# A helical minibinder against dCTP deaminase

The starting design is an 85-residue minibinder that lays its first and fourth helices against strands and proline-rich loops of the target, dCTP deaminase.

Target sequence: MGLKPDAWILRMCRECRMIEPFEERLVRWVDEEMVISYGLSSFGYDIRIADEFKVFSPGKGKLTVVDPKNFDADAFTDFRGGMCIIPPNSFVLARSMEYFHMPQNVMGIVIGKSTYARCGIIVNITPLEPGWEGNLTIEISNTTPLPAKIYAGEGIAQVLFFQGDEVPLVTYADRKGKYQGQRGIVLPRA

Starting design: NPQFDDLMETSLYAIKLGLAQVDPKDLPEFQKVKRDIQRAKDAGSIDSLERVIEKFLKYTKENGDDFMYNWFSAILKQVRIYKRQ

Here is the predicted structure of the unmutated complex.
């Protein structure tokens, strides 16, 4: 029980399609170009960011405060492309390329890759709950006073998988989790 | 030159995002800035880009557009670093 290694992750993908698509090795090169790595590692899985983004770019006078209880979706501008620019001191929402089918007794913890973190680009993803399925919504903050680049189709974060000893009494689906089965970028729900 | 191209493309990206969110009364100015950045790119002129950005910074400051002001201020810093090399 506890933190699961590559052999376990591989087995869960073969038997339960836990991660789809799944890359069996850690990829550092594509078509002779270095990429921010993705795929299977010794004790986790490096996920890729898809090519669709919601860029926080509120127009003049449209938003005076960010309120999680009264969030205005019109403050986002949709962008699709192989490279996204996050404005200075702003953020984007994106999604994983991978779709997840979490086992009923497994939780995923996500950590942004150090390549981005060392540039002042903070990746924040909430845990993958036992029994949850969907694409991850990825929150990426540019903490710098400069524009920041995000590379679609390349690594963004690492998922660590922890198996519990028992199945929880109340599953994510039983709680009618508001993000169950999500496939696109899901905005905050008031 | 990769640095030159990056500055032009970043500037075009920024003004395009600004246009998606623009107040209707600011629309003519934002459209003019997009056109002027494109002209600076086509001419290969970093000096033209700098002048366009400086004028736009004055406009955004006077009109209270903090988001676009902050973004183009960051771009202008990079333009000036490029020119000193």
């Amino acid at each position: 029980m506890g933190l699961k290694p590559d052999a376990w992750i591989l087995r869960m993908c073969r038997e339960c399609r836990m991660i789809e698509p799944f890359e069996e090795r850690l990829v550092r090169w594509v078509d002779e170009e270095m990429v921010i790595s993705y795929g299977l590692s010794s004790f986790g899985y490096d996920i890729r960011i898809a090519d669709e983004f919601k860029v926080f770019s509120p127009g003049k006078g449209k938003l005076t405060v960010v309120d999680p209880k009264n969030f205005d979706a019109d403050a986002f501008t949709d962008f699709r492309g192989g490279m996204c620019i996050i404005p200075p001191n702003s953020f984007v929402l994106a999604r994983s390329m991978e779709y997840f089918h979490m086992p009923q007794n497994v939780m995923g913890i996500v950590i942004g890759k150090s390549t981005y973190a060392r540039c002042g680009i903070i990746v924040n993803i909430t845990p993958l709950e036992p029994g949850w399925e969907g694409n991850l919504t990825i929150e990426i903050s540019n903490t710098t006073p400069l524009p920041a680049k995000i590379y679609a189709g390349e690594g963004i974060a690492q998922v660590l998988f922890f198996q519990g000893d028992e199945v929880p009494l109340v599953t994510y689906a039983d709680r009618k989790g508001k993000y169950q089965g999500q496939r696109g970028i899901v905005l905050p729900r008031a | 030159n990769p640095q030159f191209d990056d500055l032009m493309e970043t500037s075009l990206y920024a003004i395009k995002l600004g246009l998606a969110q623009v107040d209707p009364k600011d629309l003519p100015e934002f459209q003019k800035v997009k056109r002027d950045i494109q002209r600076a790119k086509d001419a290969g002129s970093i000096d033209s880009l700098e002048r366009v950005i400086e004028k736009f910074l004055k406009y955004t400051k006077e009109n209270g557009d903090d988001f676009m002001y902050n973004w183009f201020s960051a771009i202008l810093k990079q333009v000036r670093i490029y020119k000193r090399q």

On binder helix 1, Asp6 pairs with target Lys149, Tyr13 and Leu17 rest on the strands, and Gln21 hydrogen-bonds to exposed target backbone. On helix 4, Phe67 and Trp71 lie against target prolines, while binder Asp26, Asn63 and Asp65 gather around target Lys60. Every structure and binding outcome described here is a computational prediction, not a measurement.

## Target Lys60 and the proline surface

Carrying Asp23Tyr, the design is probably a weaker binder than the running best, at this point the starting design. Binder Asp23 sits in a loop and only grazes target Lys60, whereas tyrosine lies against it. The added contact may not make up for removing a negative charge near the lysine.

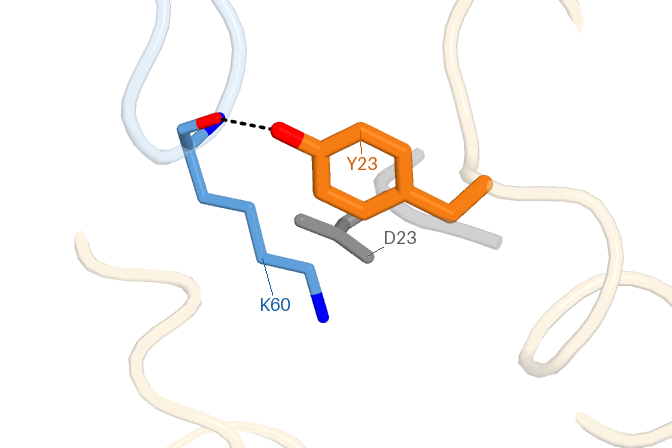
Asp23Tyr beside target Lys60, with the old side chain in gray, the new one in orange and the target in blue. These views use one predicted model apiece and draw its polar contacts as dashes; the text goes by what most predictions agree on, which may be fewer bonds.

Phe67Leu, applied to the starting design, is predicted to yield a looser binder. On helix 4, Phe67 spans target Ser57, Pro58 and Pro87, and leucine loses Pro58. Aromatic rings stack well on prolines, so the smaller, branched side chain likely covers this surface less well.

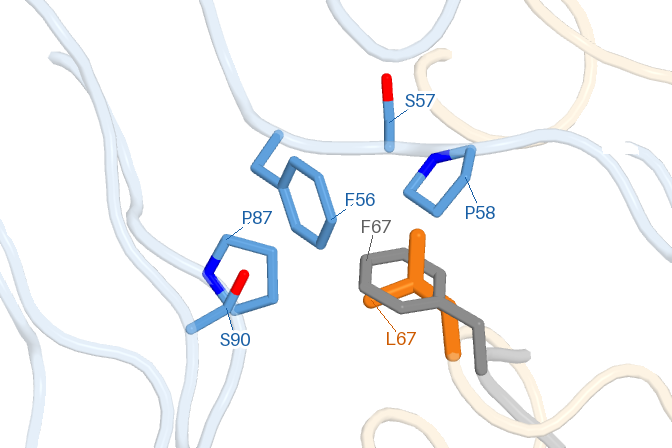
Phe67Leu with target Phe56, Ser57, Pro58, Pro87 and Ser90.

Versus the running best, Phe67Val is computed to bind worse. Valine gives up target Ser57 and Pro87 and only brushes Pro58. Together with the leucine result, this suggests that the position needs reach and a flat face as well as hydrophobicity.

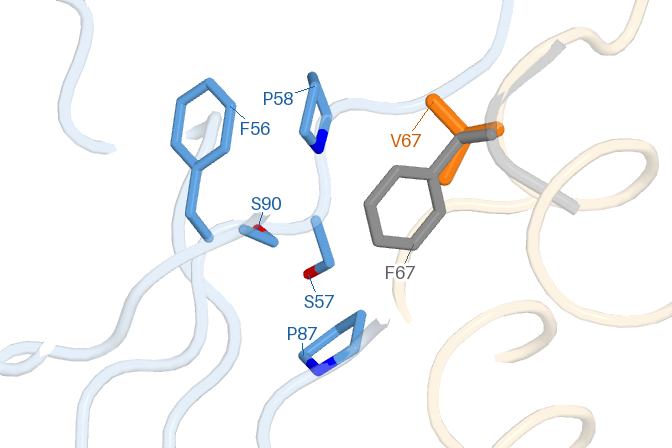
Phe67Val with target Phe56, Ser57, Pro58, Pro87 and Ser90.

Due to Asp26Ala, the modelled interaction is undermined. Asp26, on binder helix 2, forms a salt bridge with target Lys60, while alanine makes no lasting contact. Binder Asp65 also comes away from the lysine, so the bridge may help hold that flexible side chain in place.

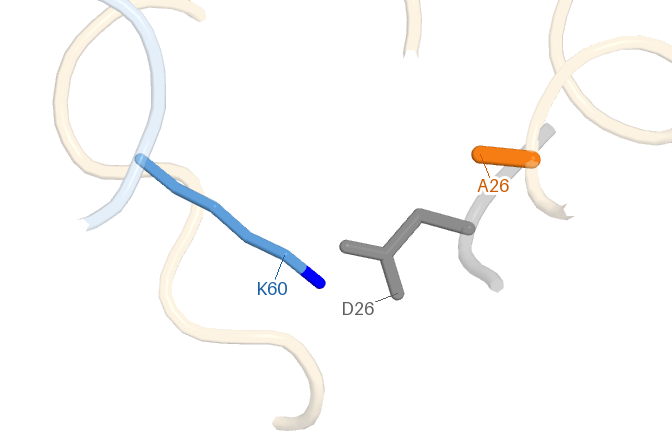
Asp26Ala beside target Lys60.

Carrying Trp71Leu, the binder is expected to attach less firmly. The helix 4 tryptophan covers target Pro87 and Pro88, but leucine reaches only Pro87. As at binder position 67, losing an aromatic face against the prolines is a plausible cause.

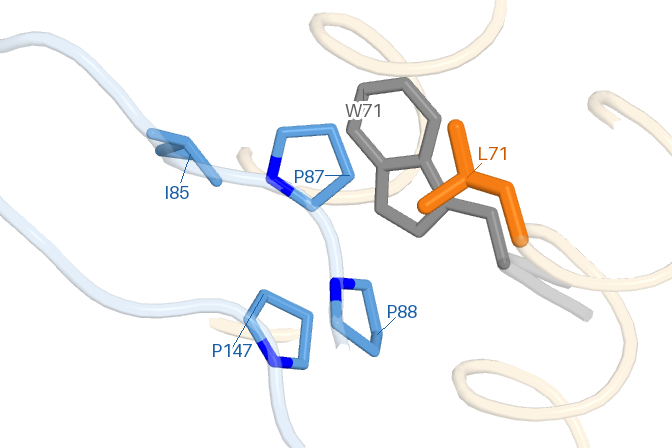
Trp71Leu with target Ile85, Pro87, Pro88 and Pro147.

With Asp26Leu, the design is probably a weaker binder than the running best. The bridge to target Lys60 disappears, leucine finds no stable partner, and binder Gln21 loses part of its network. A new salt bridge from binder Glu9 to target Lys149 does not compensate. Since neither alanine nor leucine can stand in for Asp26, its charge appears to be what matters.

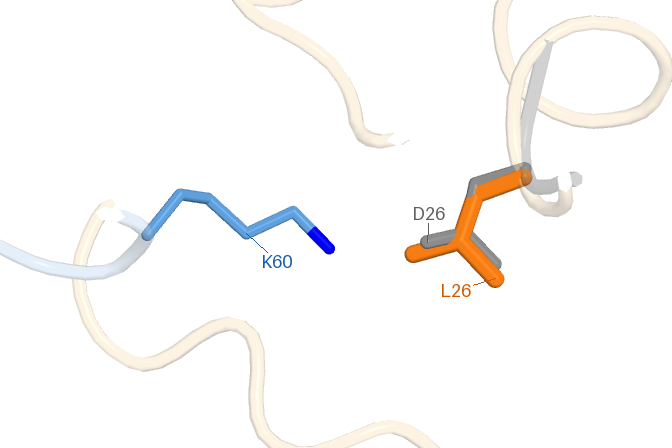
Asp26Leu beside target Lys60, with the old binder laid onto the new pose.

## Helix 1 along the target strands

Asp6Glu, applied to the starting design, yields a tighter binder in the prediction. Either acid forms the salt bridge with target Lys149, and glutamate's extra methylene may let it do so with easier geometry. Elsewhere, binder Ala74 gains contact with target Pro147, and binder Gln21 loses a side-chain hydrogen bond to target Lys62. The design with Glu6 becomes the running best.

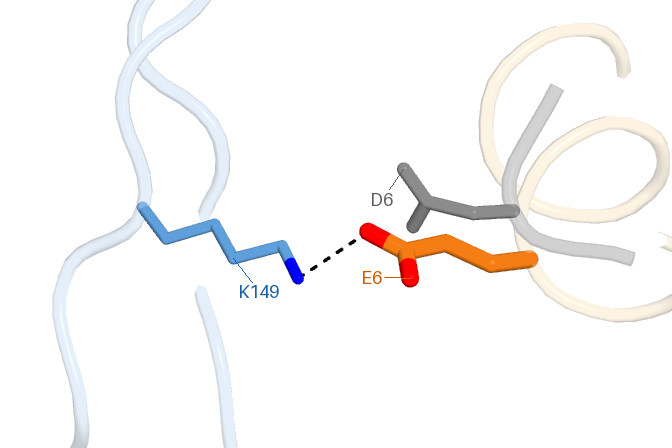
Asp6Glu beside target Lys149.

Versus this running best, Tyr13Phe+Gln21Leu is predicted to bind far worse. Phe13 still lies on target Phe79 and Ile85 and adds Cys84, but has no hydroxyl to bond to the Ile85 backbone. Leu21 touches target Ser57 but loses glutamine's hydrogen bonds, including those to Thr77 and the backbone of Asp74 and Phe76. Both replacements remove polar anchors, and their effects cannot be separated.

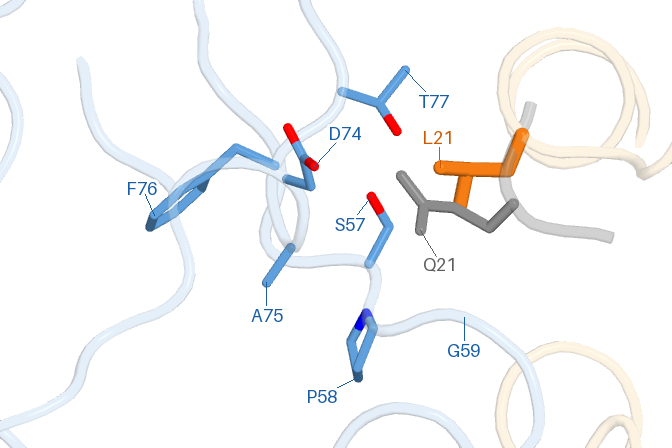
Gln21Leu with target Ser57 to Gly59 and Asp74 to Thr77.

Due to Gln21Lys, the computed interaction is weakened. Lysine still donates hydrogen bonds to the backbone of target Asp74 and Phe76, but it leaves Ser57 and Pro58 and touches Thr77 without bonding to it. Glutamine's amide can both donate and accept, which probably suits this site better than a charged group that only donates.

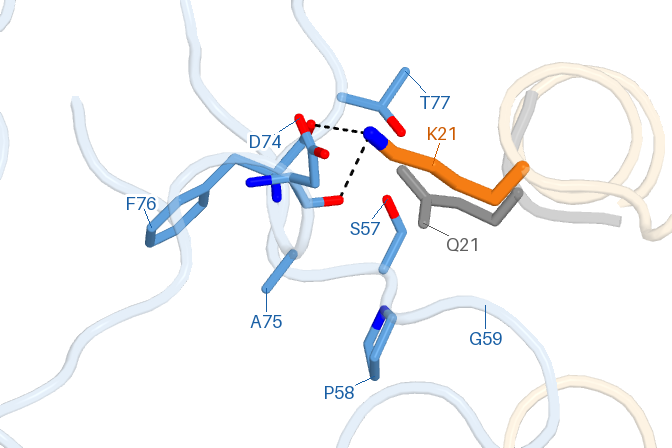
Gln21Lys with target Ser57 to Gly59 and Asp74 to Thr77.

Carrying Tyr13Phe+Ala20Asn, the binder is expected to attach far less firmly. Asn20 rests on target Thr77 as alanine does, while Phe13 again lacks the hydrogen bond to the target Ile85 backbone. The large loss in both designs containing Phe13 casts suspicion on the missing hydroxyl, although neither tests it alone.

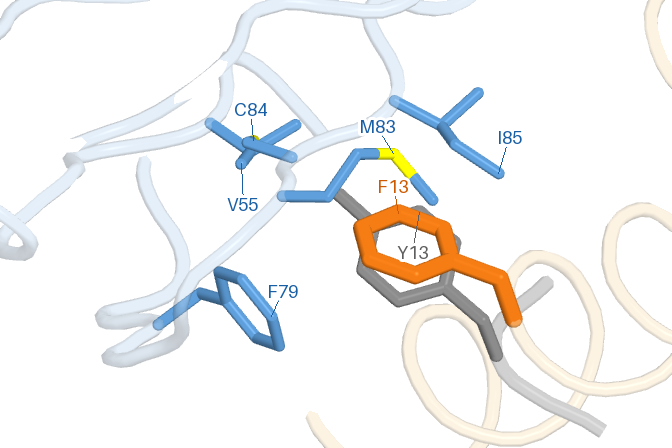
Tyr13Phe with target Val55, Phe79, Met83, Cys84 and Ile85.

With Gln21Lys+Asp23Glu, the design is probably a much weaker binder than the running best. Lys21 makes the same reduced set of contacts as before. In the binder loop, Glu23 just reaches target Lys60, where Asp23 has no persistent contact. The drop is larger than with Gln21Lys alone, and the contacts do not clearly explain why.

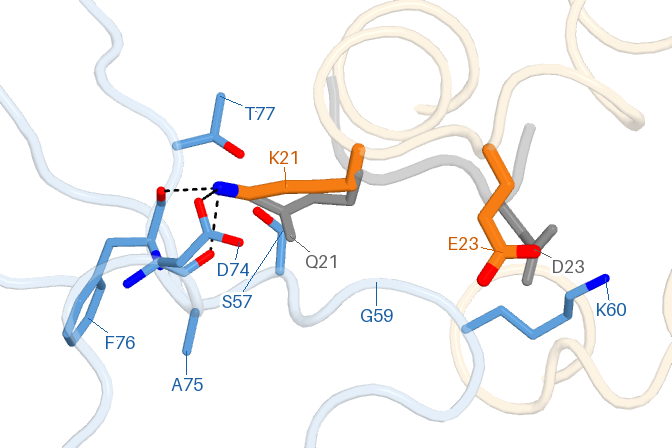
Gln21Lys+Asp23Glu with target Ser57, Gly59, Lys60 and Asp74 to Thr77.

Gln21Glu, applied to the running best, is predicted to yield a far looser binder. The design cannot be placed reliably on the target, so its new contacts are unknown. Glutamate has nearly the shape of glutamine but cannot donate hydrogen bonds, and its negative charge is presumably unwelcome beside the backbone carbonyls of target Asp74 and Phe76.

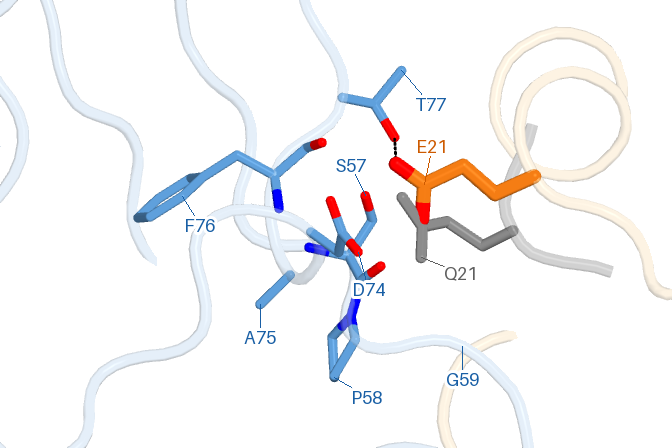
Gln21Glu with target Ser57 to Gly59 and Asp74 to Thr77.

## Around target Pro147 and Thr77

Versus the running best, Trp71Phe is modelled to bind better. Phenylalanine keeps tryptophan's contacts with target Pro87 and Pro88 and adds Pro147, while binder Ala74 shifts from Pro147 to Pro88. Given the loss with leucine, the site seems to favor an aromatic ring, with the smaller ring fitting more neatly among the prolines. Phe71 is carried forward with Glu6.

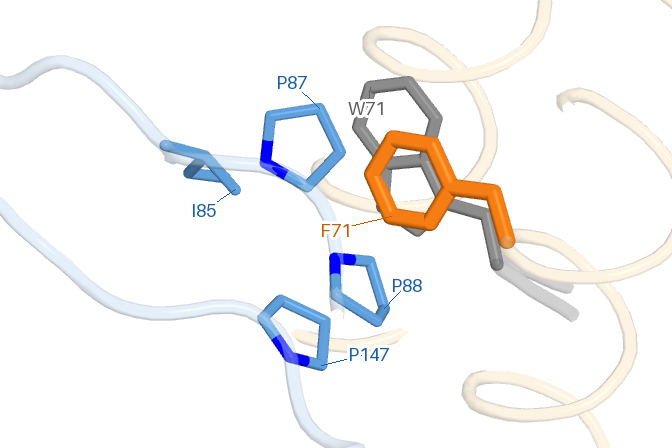
Trp71Phe with target Ile85, Pro87, Pro88 and Pro147.

Due to Ala20Asn, the predicted interaction is undermined. On helix 1, asparagine keeps alanine's contact with target Thr77 and adds a hydrogen bond to it. However, neighboring binder Gln21 loses its own bonds to Thr77 and the target Phe76 backbone. The new amide appears to compete with a better-placed one.

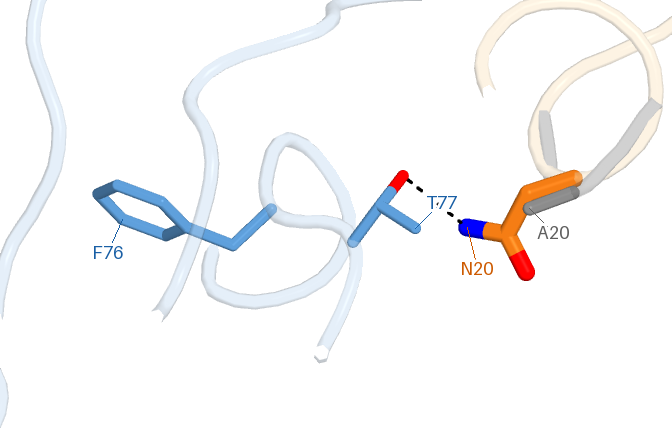
Ala20Asn with target Phe76 and Thr77.

Carrying Thr10Val+Asp65Glu, the binder is expected to attach more firmly. On helix 1, Thr10 touches target Ile85, whereas Val10 meets Pro147, a suitable partner for a nonpolar side chain. In the binder loop, Glu65 has less contact with target Lys60 than Asp65 does, and binder Asn63 regains a backbone hydrogen bond to that lysine, lost with Trp71Phe. Either replacement could be responsible, and both join the running best.

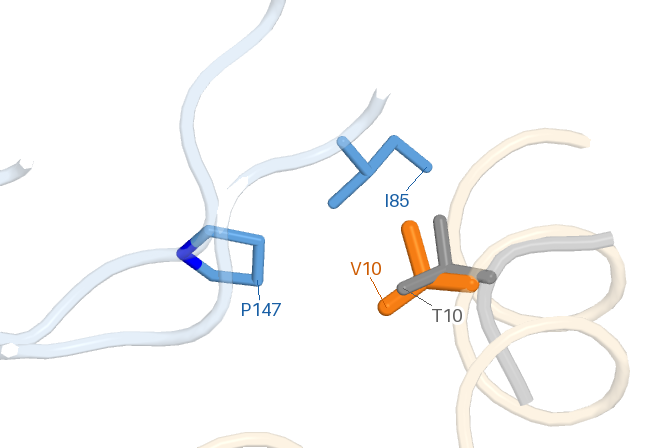
Thr10Val with target Ile85 and Pro147.

## The middle of helix 1 and the loop before helix 4

With Tyr13Asn, the design is probably a much weaker binder than the running best. Asparagine still touches target Ile85 but loses both the hydrogen bond to its backbone and the contact with Phe79. Polarity alone seems insufficient, since tyrosine's ring covers hydrophobic surface while carrying its hydroxyl out to the backbone.

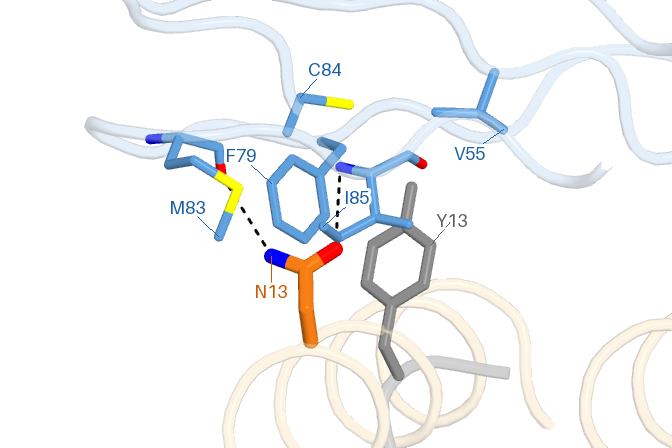
Tyr13Asn with target Val55, Phe79, Met83, Cys84 and Ile85.

Leu17Val, applied to the running best, is computed to yield a looser binder. Leu17 sits against target Val55, Ser57 and Thr77, whereas valine misses Val55 and only skims the others. It is likely too short to fill the space, and its beta branching is also less favorable in a helix.

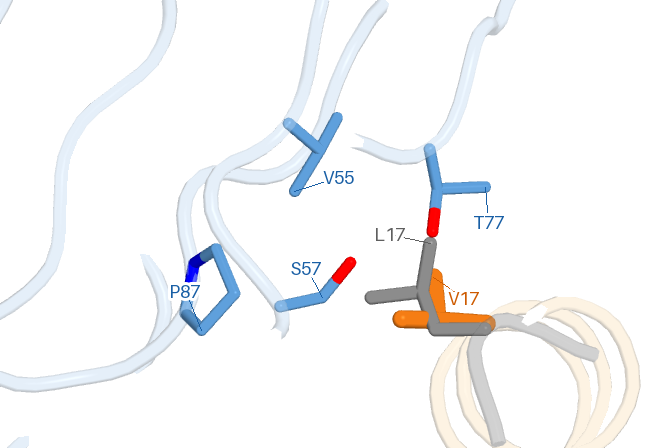
Leu17Val with target Val55, Ser57, Thr77 and Pro87.

Versus the running best, Glu65Tyr is predicted to bind about equally well. Tyrosine lies against target Lys60, which the binder's glutamate hardly reaches, so added packing may offset the lost charge. The running best keeps Glu65.

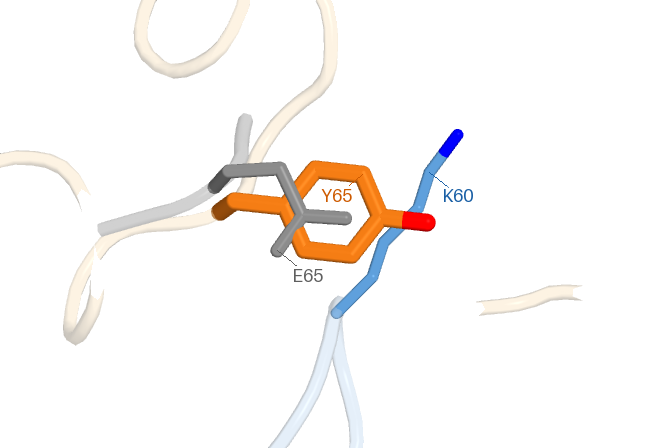
Glu65Tyr beside target Lys60.

## The whole interface

The best design overall carries Asp6Glu+Thr10Val+Asp65Glu+Trp71Phe. It is predicted to bind far better than the starting design, and its interface is modelled with confidence.

Final design: NPQFDELMEVSLYAIKLGLAQVDPKDLPEFQKVKRDIQRAKDAGSIDSLERVIEKFLKYTKENGEDFMYNFFSAILKQVRIYKRQ

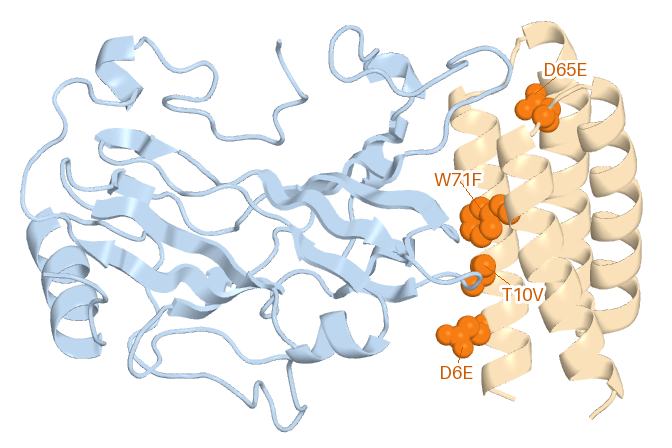
The final complex, with the target in pale blue, the binder in pale orange and the side chains that differ from the start as orange spheres.

On binder helix 1, the predictions favor close packing combined with hydrogen bonds to the target backbone. That means tyrosine at 13 for target Phe79 and Ile85, leucine at 17 to reach target Val55, and glutamine at 21 for target Thr77 and the backbone of Gly59, Asp74 and Phe76. A small alanine at 20 leaves this network intact.

On helix 4, they favor phenylalanine at 67 and 71 against the target prolines. They also favor acids facing the target lysines, with glutamate at 6 for Lys149 and aspartate at 26 for Lys60. Valine at 10 and glutamate at 65 are supported as a pair, though 65 also tolerates tyrosine.

The predictions argue against shortening binder residues 13 or 17, putting aliphatic side chains at 67 or 71, removing the acid at 23 or 26, and placing a competing amide at 20. Every tested replacement of Tyr13 or Gln21, alone or in combination, lowers predicted binding, so these are the first binder residues to preserve.